# Substitutions in a minibinder against a cystatin domain-containing protein

The target is a cystatin domain-containing protein from Pseudomonadota.

Target sequence: MSNNNIPGGWTAFNFDLTPEAQKVFKEAVNLVGATYTPIAFATQVVAGTNYSFLSKVQAVVPNAQLRVVKVHIHQPLQGQPHITQIIDIQP

Starting binder: RRGFYDEFFRILQEILKNPRGGRSKAERAEKRKNFEEIYEAALQDPNGTEEYLQLLRDIIEALQ

Computed backbone of the complex, before any changes:
């Protein structure tokens, strides 16, 4: 049976983080000065997997204000995942 | 230029369609804590609309 999936389609956001998504986020998000906490994710089939995470972020300073961002991560078929983009939802 | 904001709003509305989702009380409490923190931040955000705040309150209540 031929596989006629169309690459590039994103799944709906899932607010139940799978263990695999949690691991991908933890491995790719290694940023100094802020704490990122994933809330939800979506995936896109490519050569590997692209992830879009909805994430809380809070700078490691007194009285830092919590923000919500979207973190895009690419997980290659082989090797470690890495951040490709961070998108702030503020206008 | 509200593309991501509109997407985020739709995502939150999807949660309200099935807030319990077969989740345990502990799972709901964990998710509720995240949304409570987001709500508190939204109160401080000058771009936060009452529509957004009300949606967050509805989600928090539904995850009780």
């Amino acid at each position: 049976m031929s596989n006629n999936n169309i690459p590039g389609g994103w799944t709906a956001f899932n607010f139940d983080l799978t263990p695999e998504a949690q691991k991908v986020f933890k491995e790719a998000v290694n940023l100094v000065g802020a704490t990122y906490t994933p809330i939800a994710f979506a995936t896109q089939v490519v050569a590997g997997t692209n992830y879009s995470f909805l994430s809380k972020v809070q700078a490691v300073v007194p009285n830092a204000q919590l923000r919500v961002v979207k973190v895009h991560i690419h997980q290659p078929l082989q090797g470690q995942p890495h951040i490709t983009q961070i998108i702030d939802i503020q206008p | 230029r509200r593309g991501f904001y509109d997407e985020f709003f739709r995502i939150l509305q999807e949660i309200l369609k099935n807030p319990r989702g077969g989740r345990s009380k502990a799972e709901r409490a964990e998710k509720r804590k995240n949304f409570e923190e987001i709500y508190e931040a939204a109160l401080q955000d000058p771009n936060g609309t009452e529509e957004y705040l009300q949606l967050l309150r509805d989600i928090i209540e539904a995850l009780q």

All structures and effects on binding described here are computational predictions, and none has been measured in an experiment.

## The two helices facing the target's strands

The first variant has glutamate in place of the binder's Phe8 (helix 1) and arginine in place of Glu37 (helix 2). It ranks far lower than its parent, the starting design. In the parent, Phe8 rests on the target's Leu54 and Val68, while Glu37 pairs with target Lys56. The variant cannot be placed reliably, but buried charge and repulsion from Lys56 are plausible costs.

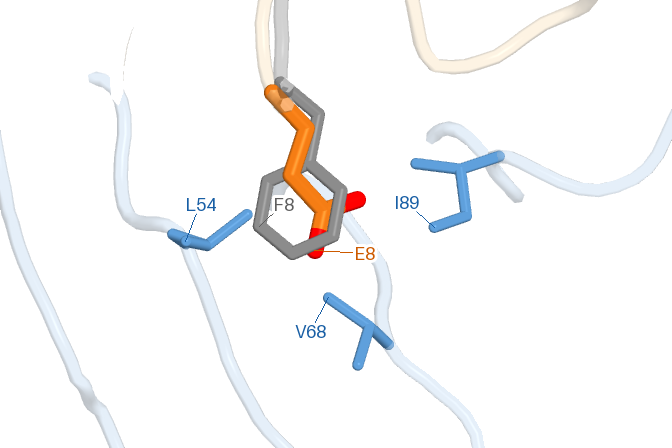
Glutamate (new, orange) in place of Phe8 (old, gray), overlaid on the parent's pose beside target Leu54, Val68 and Ile89 (blue). Dashes in these pictures mark polar contacts in a single prediction; the description keeps to bonds found in a majority of the models.

Asparagine in place of Lys31 and tyrosine in place of Ala41, both in helix 2, are predicted to diminish binding. Lys31 forms a hydrogen bond to the target's Phe15 backbone and a salt bridge with its Asp16, and Ala41 sits against target Leu66. The new pose is uncertain, though asparagine may be too short or tyrosine too bulky.

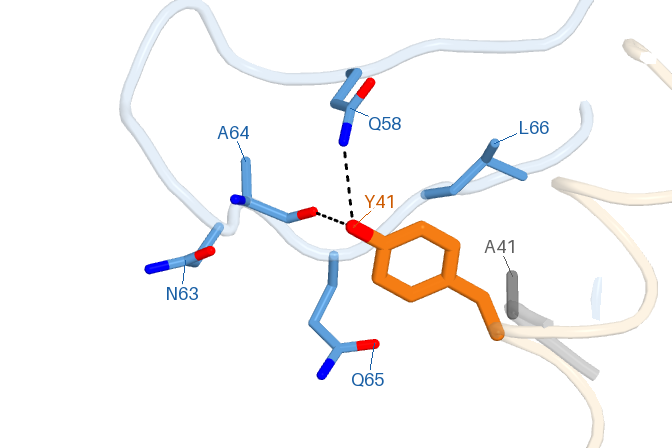
Tyrosine in place of Ala41, near target Gln65 and Leu66.

Glutamate in place of Phe4 and phenylalanine in place of Tyr5, in helix 1, bring a large predicted gain. Glu4 keeps Phe4's contact with target Ile89, adds Ile87 and forms a salt bridge with Lys70. Phe5 meets target Pro91, whereas tyrosine has no stable partner. Charge pairing and nonpolar packing may both contribute, and this variant becomes the parent.

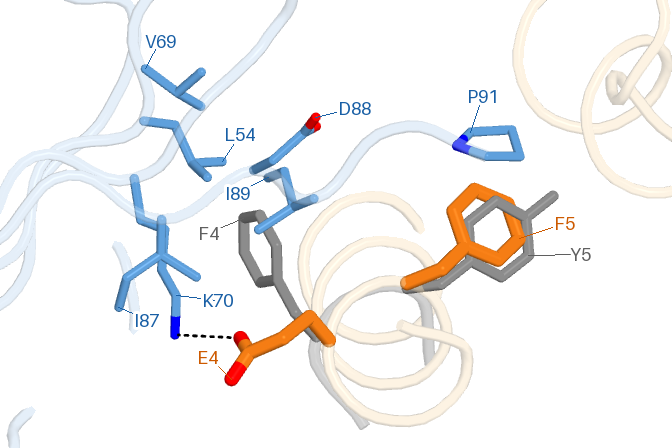
Glutamate in place of Phe4 and phenylalanine in place of Tyr5, with target Lys70, Ile87, Ile89 and Pro91.

With lysine in place of Arg23 (a loop residue) and valine in place of Ile38 (helix 2), the design is much less likely to bind, by the model. Valine still reaches target Val68, but Lys23 loses the salt bridge to target Asp16, and Glu4 loses its own to Lys70. Positive charge alone apparently cannot replace arginine's broad, hydrogen-bonding tip.

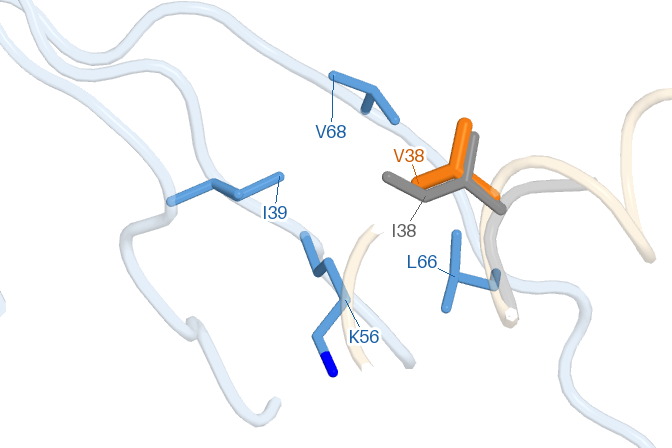
Valine in place of Ile38, near target Lys56 and Val68.

Valine in place of Leu12 (helix 1), together with methionine in place of Ile38, ranks lower. Position 12 only grazes the target before and after, while Met38 leaves target Val68. The binder shifts and Glu4's salt bridge disappears, suggesting that these side chains help seat the helices.

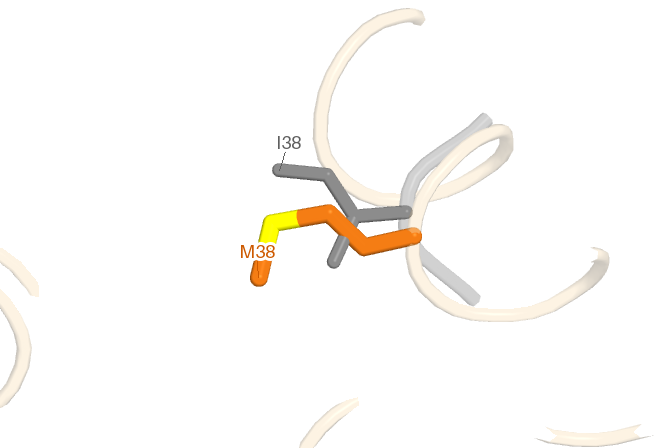
Methionine in place of Ile38, with the parent overlaid on the variant's pose.

## The rim of the interface

Leucine in place of Tyr52, in helix 3, causes a large predicted loss. Tyrosine merely brushes target Gln90, and the variant has no dependable pose. So light a contact does not explain the result; the ring may support the binder's own fold.

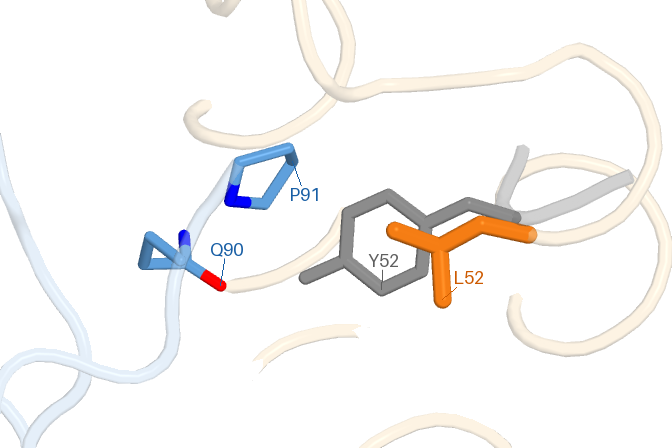
Leucine in place of Tyr52, overlaid on the parent's pose near target Gln90 and Pro91.

Glycine in place of Leu12 and tyrosine in place of Gln44 (helix 2) rank far lower. Like glutamine, Tyr44 just skims target Gln65. Gly12 gives up a faint contact with target Phe15, and Glu4's salt bridge is lost. Glycine's flexibility may weaken helix 1.

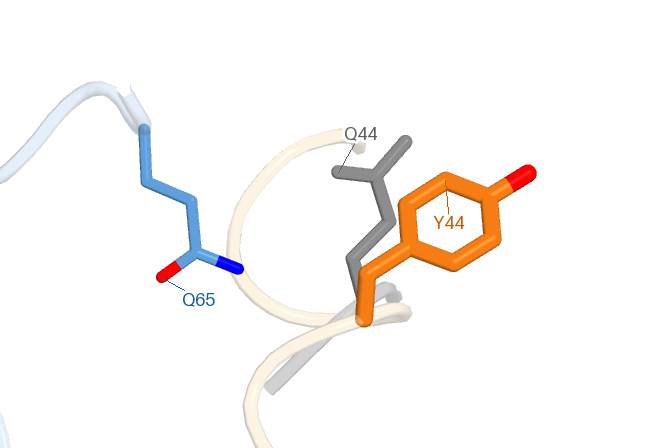
Tyrosine in place of Gln44, beside target Gln65.

## Around the target's Phe15, Asp16 and Lys70

Methionine in place of Ile15 (helix 1) and isoleucine in place of Arg23 give a predicted loss. Met15 extends the contact with target Phe15 to Phe13 and Ala40, and Ile23 lies against Phe15 and Asp16. However, binder positions 4, 23 and 31 lose their salt bridges, which the added packing seemingly cannot repay.

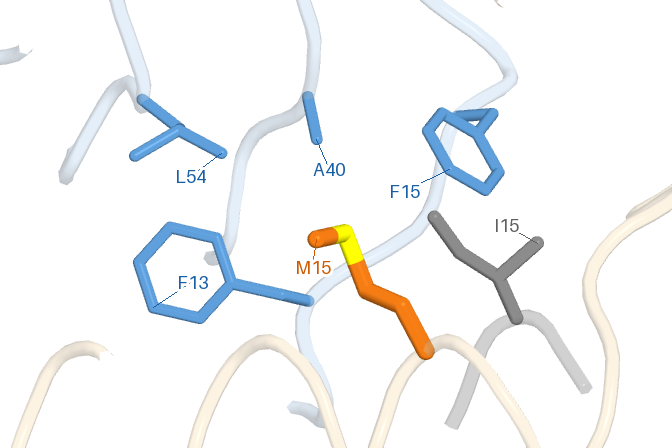
Methionine in place of Ile15, among target Phe13, Phe15, Ala40 and Leu54.

Leucine in place of Glu7 (helix 1), with asparagine in place of Lys31, is predicted to diminish binding sharply. The parent's side chains pair with target Lys70 and Asp16, respectively. No reliable pose emerges, but neither neutral replacement can form a salt bridge.

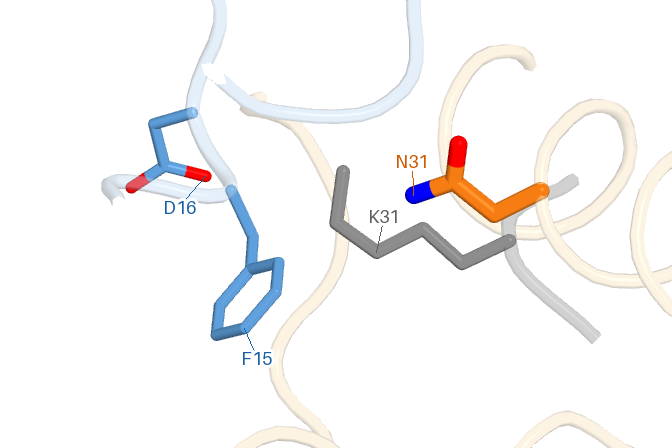
Asparagine in place of Lys31, near target Phe15 and Asp16.

A variant with arginine in place of both Glu4 and Glu7 ranks far lower. Both glutamates pair with target Lys70 in the parent. Arg4 instead lies against target Asp88, and Arg7 brings positive charge close to Lys70, probably turning attraction into repulsion.

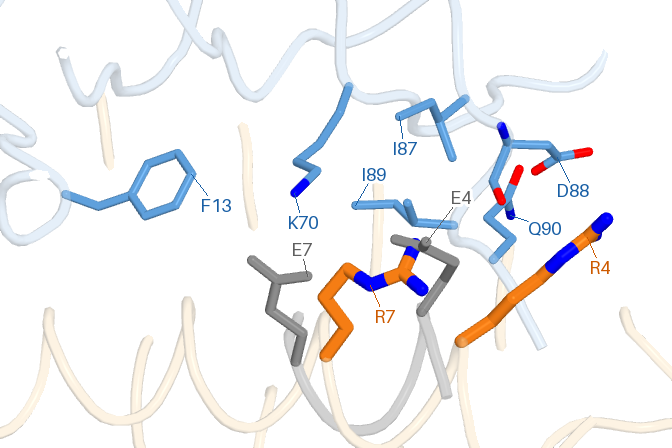
Arginine in place of Glu4 and Glu7, around target Lys70 and Asp88.

Methionine in place of Phe5 and glutamine in place of Phe8 make binding much less likely, by the model. Met5 still meets target Pro91, but Gln8 loses target Leu54 and Val68, keeping only Ile89. The binder shifts and Glu4's contacts disappear. As with glutamate earlier, a polar side chain seems ill suited to this hydrophobic patch.

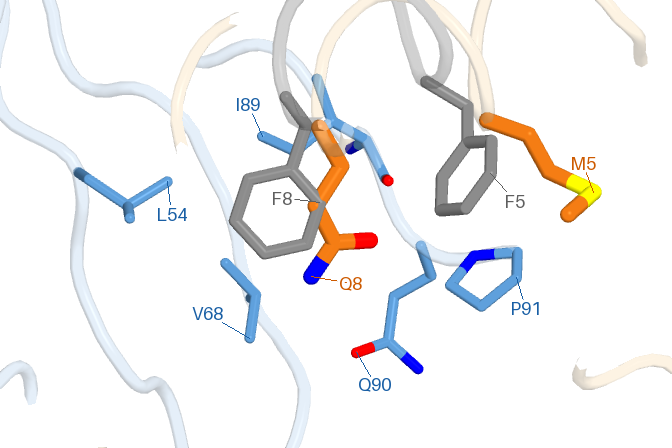
Glutamine in place of Phe8 and methionine in place of Phe5, with target Leu54, Val68, Ile89 and Pro91.

Tyrosine in place of Arg23 ranks lower. Its ring settles against target Phe15, but neither it nor binder Lys31 now forms a salt bridge with Asp16. This lone substitution suggests that charge pairing is worth more here than aromatic contact.

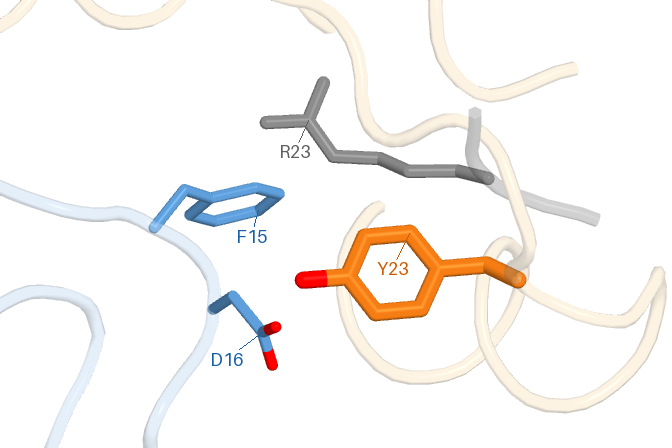
Tyrosine in place of Arg23, beside target Phe15 and Asp16.

## The target's C-terminal strand

Asparagine in place of Arg1, at the binder's N-terminus, is predicted to boost binding and is carried forward. Arginine has no lasting partner, whereas asparagine lightly touches target Asp88 and Gln90. These faint contacts do not clearly account for the gain.

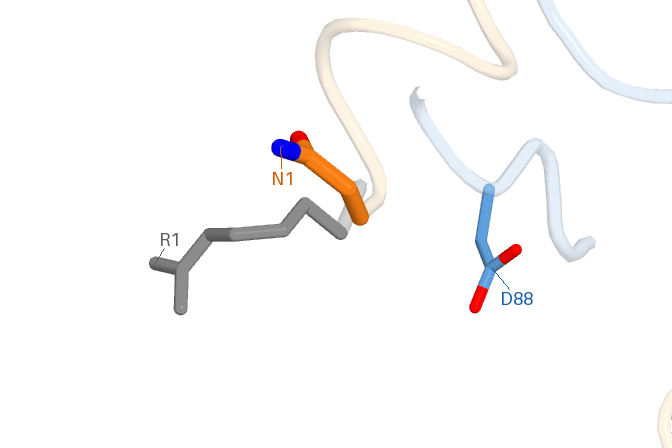
Asparagine in place of Arg1, near target Asp88.

Glutamine in place of Phe5 and lysine in place of Gly21 (a loop residue) rank higher, and both enter the parent. Position 5 keeps target Gln90 and trades Pro91 for Ile89, where its amide forms a hydrogen bond to the backbone. Lys21 pairs with target Asp16, which glycine does not engage. Either new polar interaction could be responsible.

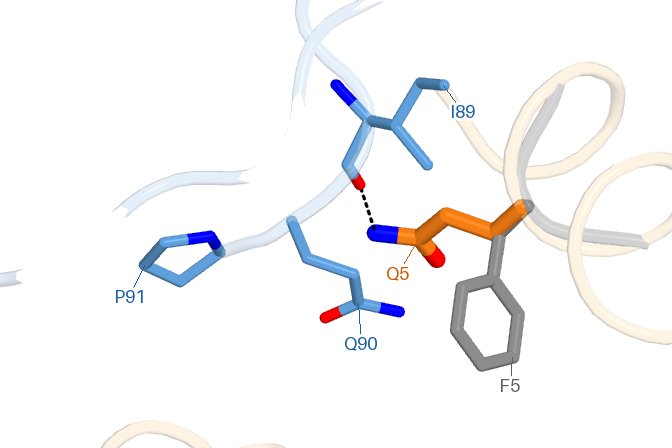
Glutamine in place of Phe5, alongside target Ile89, Gln90 and Pro91.

## The binder's loop and its flanking helices

Lysine in place of Arg23, combined with leucine in place of Lys31, produces a large predicted loss. Both new side chains touch target Phe15, but their salt bridges to Asp16 are gone, as is position 31's hydrogen bond to the backbone. Binder Glu4 and Gln5 also lose their polar bonds, so the disruption appears to spread.

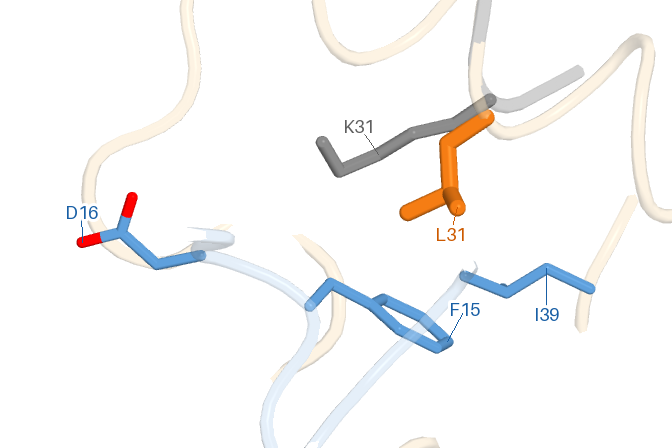
Leucine in place of Lys31, with target Phe15, Asp16 and Ile39.

Glutamate in place of Arg23 and valine in place of Ile38 rank far lower. Valine keeps target Val68 but loses Lys56. Glu23 disengages from target Asp16, as expected of like charges, and the polar bonds of Glu4 and Gln5 again disappear.

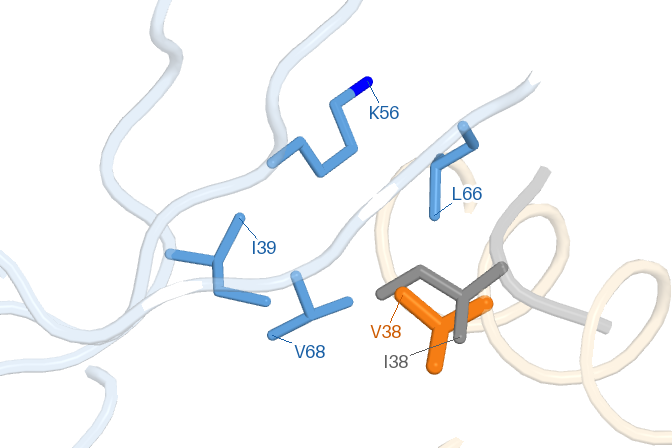
Valine in place of Ile38, among target Ile39, Lys56, Leu66 and Val68.

With methionine in place of Glu4 and asparagine in place of Arg23, the model finds binding much less likely. Met4 rests on target Ile89, Asn23 finds no stable partner, and Gln5 loses its hydrogen bond. Removing salt bridges to both target Lys70 and Asp16 is the likely cost.

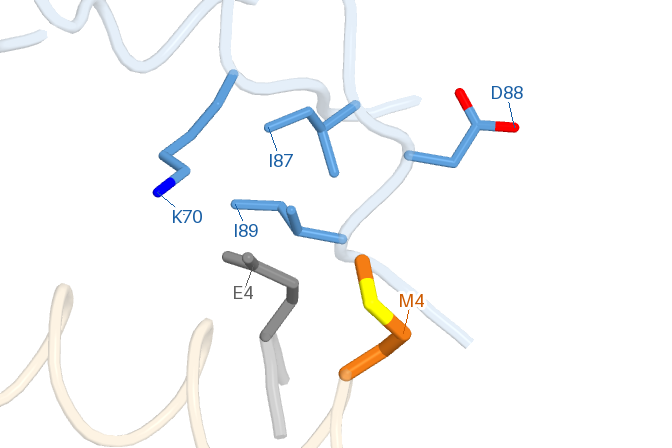
Methionine in place of Glu4, near target Lys70, Ile87 and Ile89.

Phenylalanine in place of Ile15 yields a predicted gain and is kept. Both side chains lie against the target's own Phe15, so no new partner explains the difference. The larger aromatic surface may simply fit that ring better.

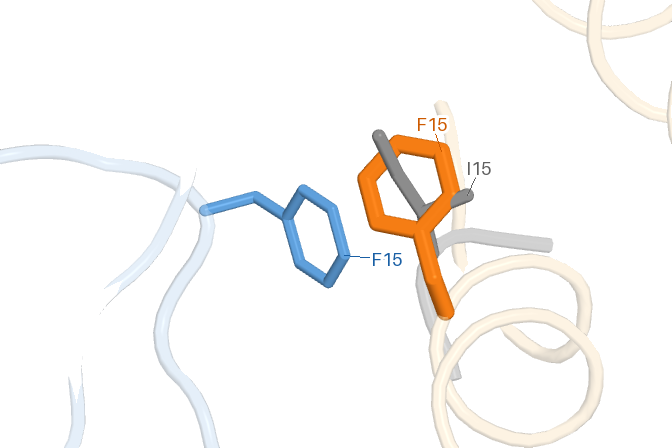
Phenylalanine in place of binder Ile15, beside target Phe15.

## The interface as a whole

The best design carries Asn1, Glu4, Gln5, Phe15 and Lys21, and ranks far higher than the starting binder, with a confidently predicted interface.

Final sequence: NRGEQDEFFRILQEFLKNPRKGRSKAERAEKRKNFEEIYEAALQDPNGTEEYLQLLRDIIEALQ

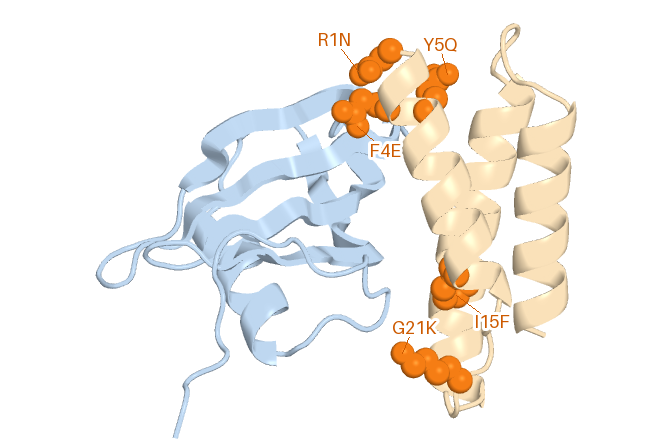
The final complex, with the target pale blue, the binder pale orange and side chains that differ from the start as orange spheres.

The predictions favor a hydrophobic center flanked by matched charges. In the center, binder Phe8 covers target Leu54, Val68 and Ile89, binder Ile11 and Phe15 meet target Phe15, and binder Ile38 rests on Val68. Around it, the model prefers glutamates at positions 4 and 7 for target Lys70, and Arg23 and Lys31 for target Asp16, while Glu37 pairs with target Lys56. Lys21's salt bridge is absent from the final model, so its role is less certain. Amides at positions 1 and 5 suit the backbone of target Asp88 and Ile89.

The rankings argue against polar residues at position 8, like charges facing each other, and replacing Arg23, Lys31 or Tyr52. Variants altering Leu12 or Ile38 also rank lower, although most substitutions come in pairs, leaving their separate effects uncertain.